The target was the stress-response A/B barrel domain-containing protein from Microbacterium.

Target sequence: MAIRHIVLFQLAASDPETRAAHAAEAKERLEALVGVVPGLLELTVSRNAAYEGENHDIVLDALFPDLAALEAYQVHPAHVEAARFVGSVRSGRAAIDLEV

Starting binder sequence: QKREKLSKEELEEIIEKEFEKLKKKGLKPEELAKAFWEFLVNVYREYKDFMIYDDLMEVIERAIDLEREYDEENFQ

All structures and effects described here rest on computational prediction, not measurement.

## Variant 1

Leu40Lys/Glu61Tyr was predicted to weaken binding greatly. On the binder's third helix, Glu61 had formed a salt bridge with target Arg84. Tyrosine kept the packing on target Val80 and Arg84 but traded the bridge for hydrogen bonds to Ala83 and Arg84. On the second helix, Lys40 pressed against target Val75. Either the lost ion pair or a charge beside that nonpolar side chain may have been costly. The starting design remained the parent sequence.

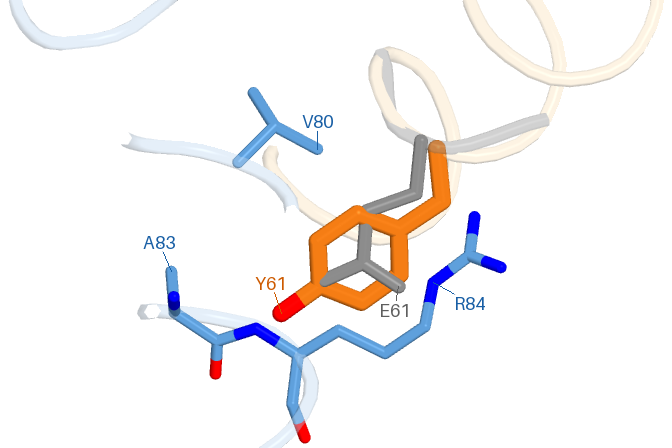
Glu61Tyr is shown with the old side chain in gray, the new in orange, and target Val80, Ala83 and Arg84 in blue. Throughout, dashed lines are the polar contacts of just the one model drawn; only those that persist from model to model count as bonds in the text.

## Variant 2

Tyr53Arg/Ile64Val, both in the third helix, raised predicted affinity. Arg53 preserved the hydrogen bond to target Gln74 and lay against target Arg93 despite their like charges, while Val64 still covered target Pro77 and Val80. The gains appeared elsewhere: binder Trp37 reached target Pro38 and hydrogen-bonded to the Ala72 backbone, and binder Leu40 settled onto target Val75, suggesting a better-seated second helix. This variant became the parent sequence.

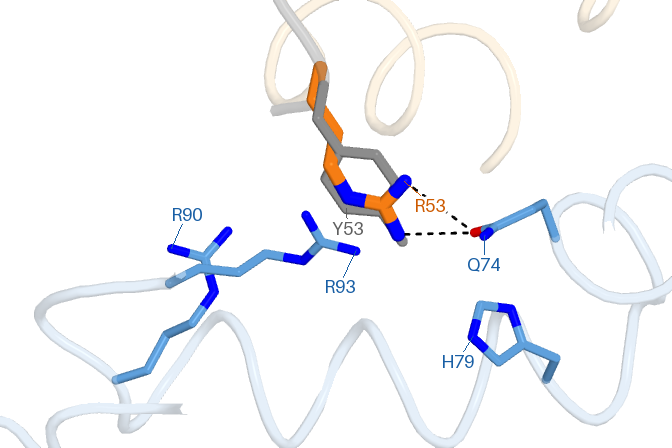
Tyr53Arg is shown with target Gln74, His79, Arg90 and Arg93.

## Variant 3

With Trp37Ser/Arg45His, the modelled interface deteriorated. Tryptophan had spanned target Pro38, Ala72, Val75 and His76, whereas the small serine only grazed Val75. His45 replaced a salt bridge to target Glu71 with a hydrogen bond, although binder Lys48 took up the pairing. Loss of the broad aromatic surface seemed the likelier cause, and neither mutation was kept.

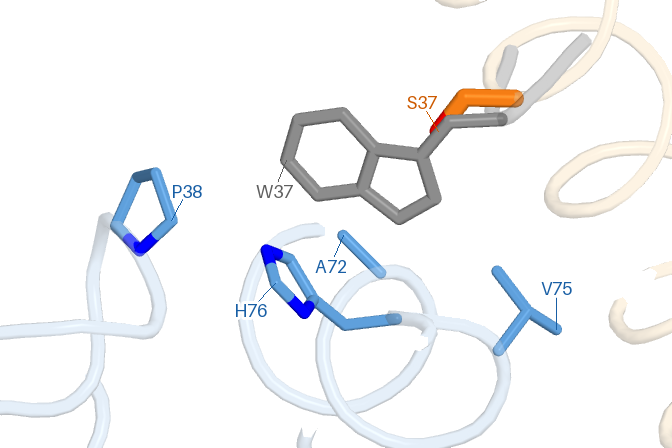
Trp37Ser is shown with target Pro38, Ala72, Val75 and His76.

## Variant 4

Leu40Phe/Met57Ile/Glu61Asn underperformed severely in silico and was discarded. In the parent sequence, Leu40 met target Val75, Met57 brushed target Gln74, and Glu61 paired with target Arg84. The variant could not be placed reliably on the target, so no new contacts were available to explain the result.

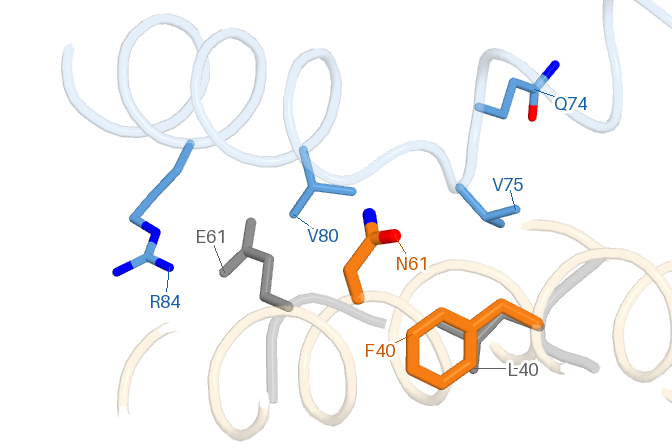
Glu61Asn and Leu40Phe are shown with target Gln74, Val75, Val80 and Arg84.

## Variant 5

The predicted effect of Arg45Tyr/Arg68Gln was strongly negative. The arginines had formed salt bridges with target Glu71 and Glu81, respectively, and their neutral replacements made only glancing contact. Binder Trp37 also lost its hydrogen bond. Removing two ion pairs at once probably outweighed a new one between binder Lys48 and target Glu71. Both arginines stayed.

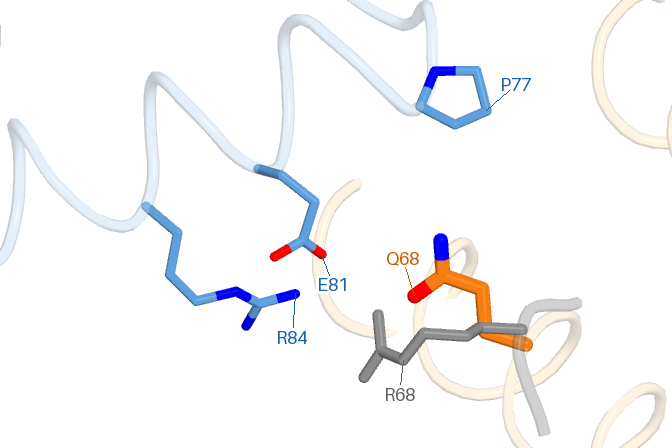
Arg68Gln is shown with target Pro77, Glu81 and Arg84.

## Variant 6

With Val41Leu/Asp65Glu, predicted affinity fell. Leu41 added target Glu71 to its contacts with Ala72 and Val75, and Glu65 kept the salt bridge to target Arg84. However, binder Trp37 lost target Pro38 and its hydrogen bond, and binder Leu40 lifted off Val75. The larger leucine may have displaced its neighbours. The pair was dropped.

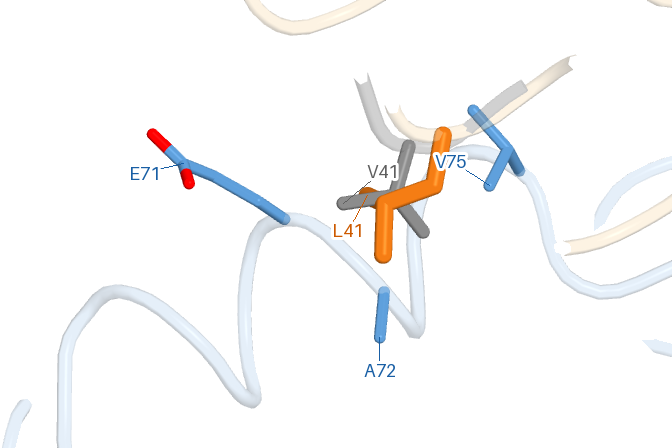
Val41Leu is shown with target Glu71, Ala72 and Val75.

## Variant 7

Val41Ala/Glu61Ser/Arg68Phe was predicted to weaken binding and was not kept. Ala41 no longer reached target Val75. Ser61 hydrogen-bonded to target Arg84 but lacked glutamate's packing and charge, and Phe68 gave up the bridge to target Glu81 without finding a stable partner. Any of these losses could have contributed.

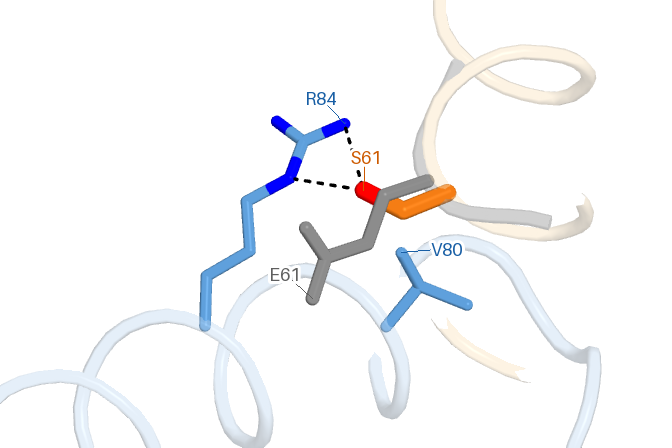
Glu61Ser is shown with target Val80 and Arg84.

## Variant 8

Arg53Phe/Arg68Glu made the modelled interface deteriorate sharply. Phe53 rested on target Arg93 but had no polar group for target Gln74. Glu68 reversed the charge that had complemented target Glu81 and merely skimmed Pro77. The two missing polar links plausibly explained the decline, and the parent sequence stood.

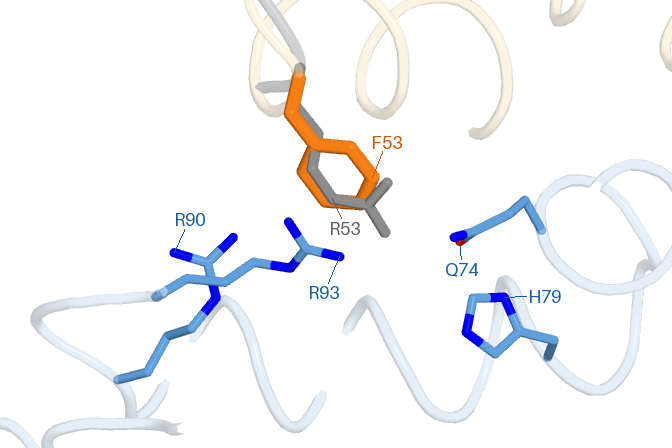
Arg53Phe is shown with target Gln74, His79, Arg90 and Arg93.

## Variant 9

For Arg45Asn/Asp65Trp, predicted affinity fell steeply. The mutations removed the charges that had paired with target Glu71 and Arg84, respectively. No dependable binding geometry emerged, leaving the role of each new side chain unknown, and the variant was set aside.

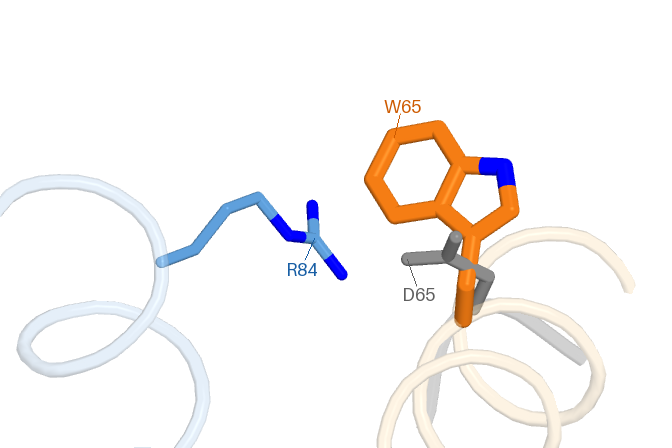
Asp65Trp is shown with target Arg84.

## Variant 10

Trp37Tyr/Arg53Tyr/Val64Tyr outperformed the parent sequence in silico and replaced it. Tyr37 kept the hydrogen bond to the target's Ala72 backbone and lay across Val75, His76 and Pro77. Tyr53 bonded to target Gln74 without placing a positive charge beside Arg93. Tyr64 still covered target Pro77 and Val80 and added a hydrogen bond to the Val75 backbone.

Nearby, binder Arg45 bonded to the backbone of target Ala68, and binder Lys48 paired with target Glu71. A ring tipped with a hydroxyl seemed to suit this mixture of nonpolar surface and accessible backbone, although no single mutation could be credited.

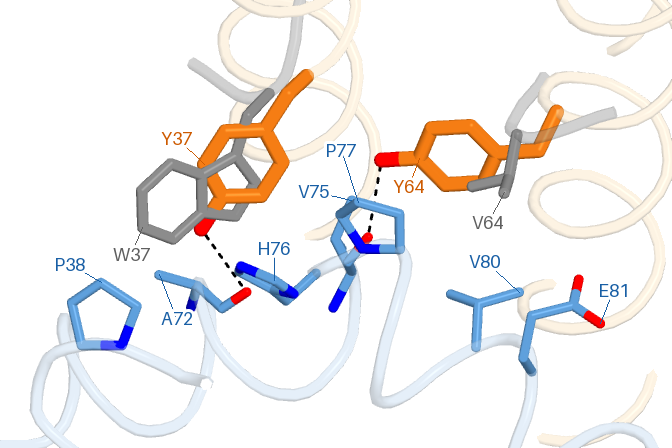
Trp37Tyr and Val64Tyr are shown with target Pro38, Ala72, Val75, His76, Pro77, Val80 and Glu81.

## Variant 11

Lys24Ala/Arg45Ser/Glu61Met left predicted affinity essentially unchanged. Position 24, in the binder's first helix, had no lasting target contact in either form. Ser45 reduced arginine's interactions to a hydrogen bond with target Glu71. Glu61, which in this parent sequence only packed against target Val80 and Arg84, gave way to a methionine that also reached Ala83. Added packing may have offset the loss at 45, but the variant was not adopted.

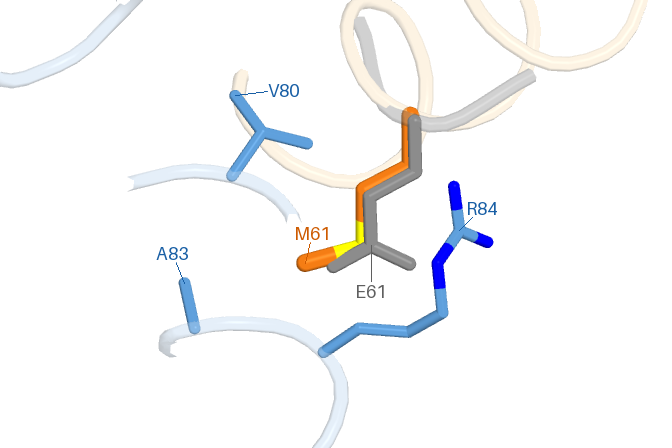
Glu61Met is shown with target Val80, Ala83 and Arg84.

## Variant 12

Tyr53Phe/Met57Gln had a negative predicted effect and was dropped. Phe53 stayed against target Arg93 but lost both its hydrogen bond and its packing with Gln74. Binder residue 57 touched the target only lightly before and after, which pointed to the missing hydroxyl as the likelier cause.

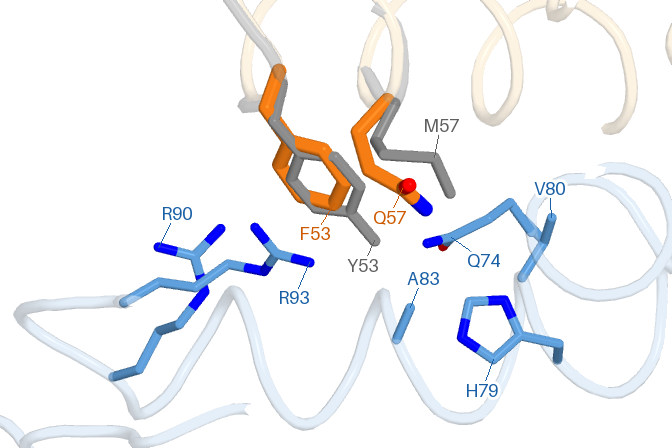
Tyr53Phe and Met57Gln are shown with target Gln74, His79, Val80, Ala83, Arg90 and Arg93.

## Variant 13

Arg45Lys/Tyr64His underperformed in silico. His64 reproduced tyrosine's contacts with target Val75, Pro77 and Val80. Lys45, though still positive, lost the bond to target Ala68 and the salt bridge to Glu71, and binder Lys48 lost its bridge too. Since serine at 45 had been tolerated in variant 11, these losses offered only a partial explanation. The parent sequence was retained.

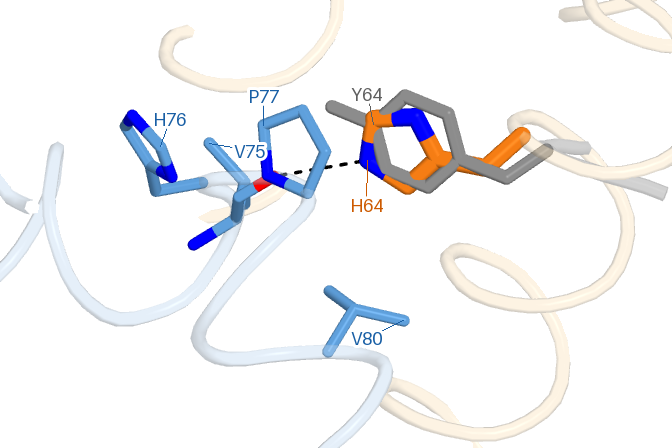
Tyr64His is shown with target Val75, His76, Pro77 and Val80.

## Variant 14

With Leu40Lys/Glu61Gln/Tyr64His, the modelled interface deteriorated. Gln61 packed much as glutamate had, while Lys40 again leaned on target Val75. His64 switched its hydrogen bond from the Val75 backbone to target Glu81. Binder Val41 and Arg45 lost target Ala72 and Ala68, respectively, suggesting a shifted second helix. None of the mutations was carried forward.

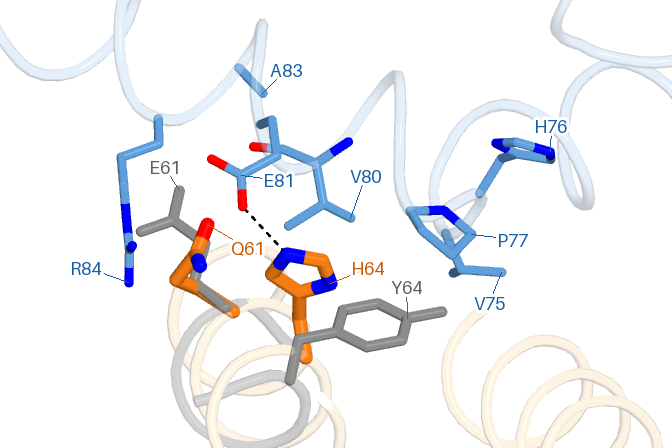
Tyr64His and Glu61Gln are shown with target Val75, His76, Pro77, Val80, Glu81, Ala83 and Arg84.

## Variant 15

Asp54Tyr/Ile60Leu/Tyr64Phe lowered predicted affinity and was discarded. Tyr54 exchanged a salt bridge with target Arg90 for packing against Gly87, Arg90 and Arg93. Leu60 reached target Val80 as well as Val75, but Phe64 could not hydrogen-bond to the Val75 backbone. The extra packing apparently failed to repay the lost polar interactions.

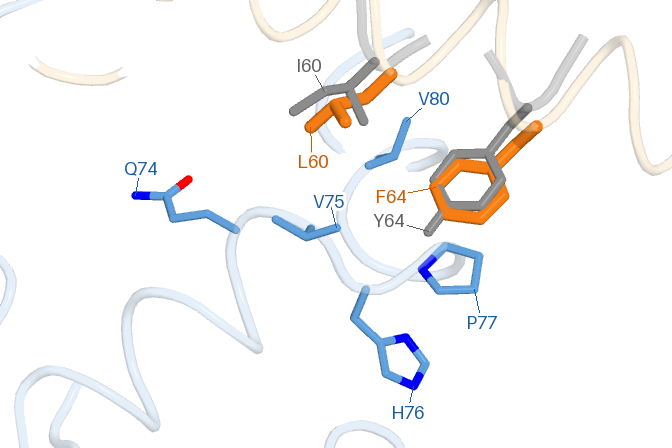
Tyr64Phe and Ile60Leu are shown with target Gln74, Val75, His76, Pro77 and Val80.

## Variant 16

Tyr37Lys/Leu40Asp/Arg45Val was predicted to weaken binding substantially. Lys37 lost the ring's packing and its bond to target Ala72, Asp40 put a charge near target Val75, and Val45 touched target Glu71 without pairing with it. Binder Val41 also lost its packing, so much of the second helix seemed to have loosened. The parent sequence stood.

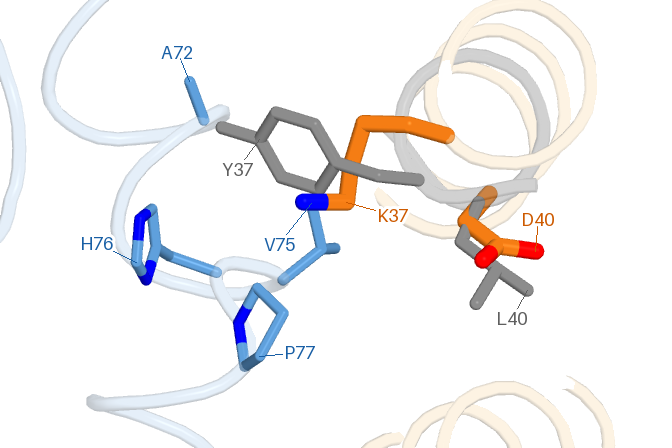
Tyr37Lys and Leu40Asp are shown with target Ala72, Val75, His76 and Pro77.

## Variant 17

The predicted effect of Leu40Ile/Tyr53Asn was negative. Ile40 sat more closely on target Val75, but Asn53 was apparently too short to engage target Gln74 or Arg93. The neighbouring bridge from binder Asp54 to target Arg90 also disappeared. Neither mutation was kept.

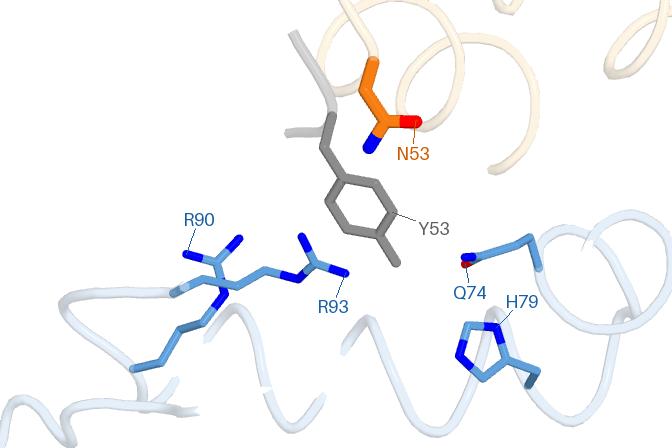
Tyr53Asn is shown with target Gln74, His79, Arg90 and Arg93.

## Variant 18

Tyr37Val/Asp65Gln underperformed by a wide margin in silico and was set aside. Neither new residue held a stable contact, so the aromatic cover over target Val75, His76 and Pro77 vanished along with the salt bridge to target Arg84. Binder Val41, Arg45 and Lys48 lost interactions too, consistent with a ring at 37 helping to seat their helix.

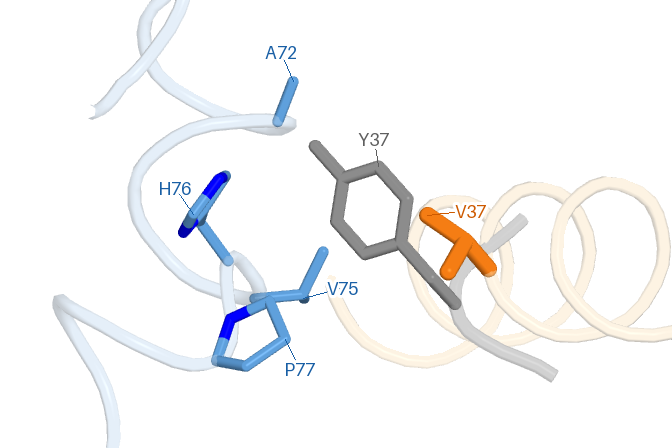
Tyr37Val is shown with target Ala72, Val75, His76 and Pro77.

## Variant 19

Glu61Met/Tyr64Val/Arg68Glu had a roughly neutral predicted effect and was not adopted. Met61 added packing on target Ala83, and binder Leu40 regained target Val75. Against this, Val64 lost the backbone hydrogen bond, Glu68 faced the like charge of target Glu81, and binder Tyr37 shed most of its contacts. The contacts did not readily explain why so much was tolerated.

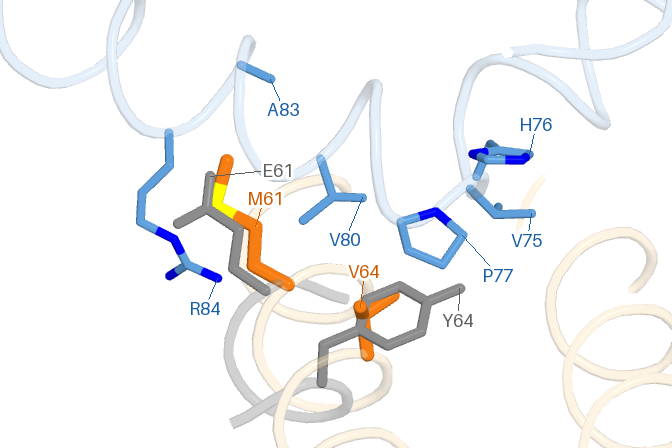
Tyr64Val and Glu61Met are shown with target Val75, His76, Pro77, Val80, Ala83 and Arg84.

## The resulting design

Variant 10 was the best overall, with a confidently modelled interface and predicted binding far better than at the start. Because position 53 had returned to tyrosine, its net change was Trp37Tyr/Ile64Tyr.

Final binder sequence: QKREKLSKEELEEIIEKEFEKLKKKGLKPEELAKAFYEFLVNVYREYKDFMIYDDLMEVIERAYDLEREYDEENFQ

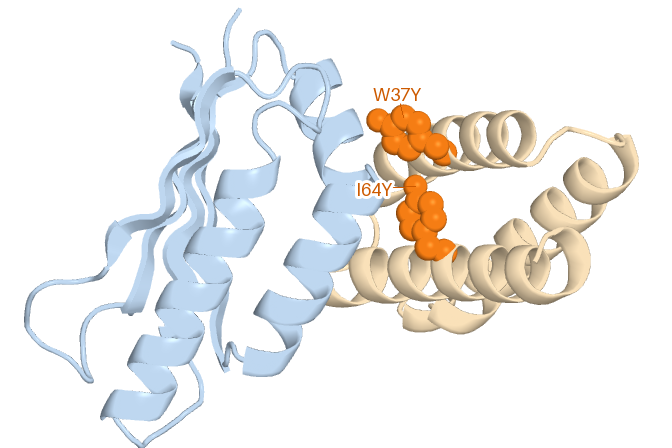
The final complex is shown with the target in pale blue, the binder in pale orange, and the side chains changed from the start as orange spheres.

## What the predictions favored

The predictions favored two binder helices covering the target from Ala68 to Arg84, centred on Val75, Pro77 and Val80. Binder position 37 called for an aromatic hydrogen-bond donor, and 53 for a long side chain able to bond to target Gln74, either tyrosine or arginine. Position 64 needed to pack on target Pro77 and Val80; tyrosine added a backbone bond, though valine also served. Binder Val41, Tyr44 and Ile60 completed the core.

Around it, the preferred design matched charges: binder Arg45 and Lys48 with target Glu71, binder Asp54 with target Arg90, binder Asp65 with target Arg84, and binder Arg68 with target Glu81. Replacing Arg45 or Arg68 was tolerated only in variants that also carried Met61.

With the caveat that mutations always came in groups, the predictions argued against nonaromatic residues at binder position 37, charges at 40, resizing Val41, losing the hydrogen bond at 53, and removing the acids at 54 or 65.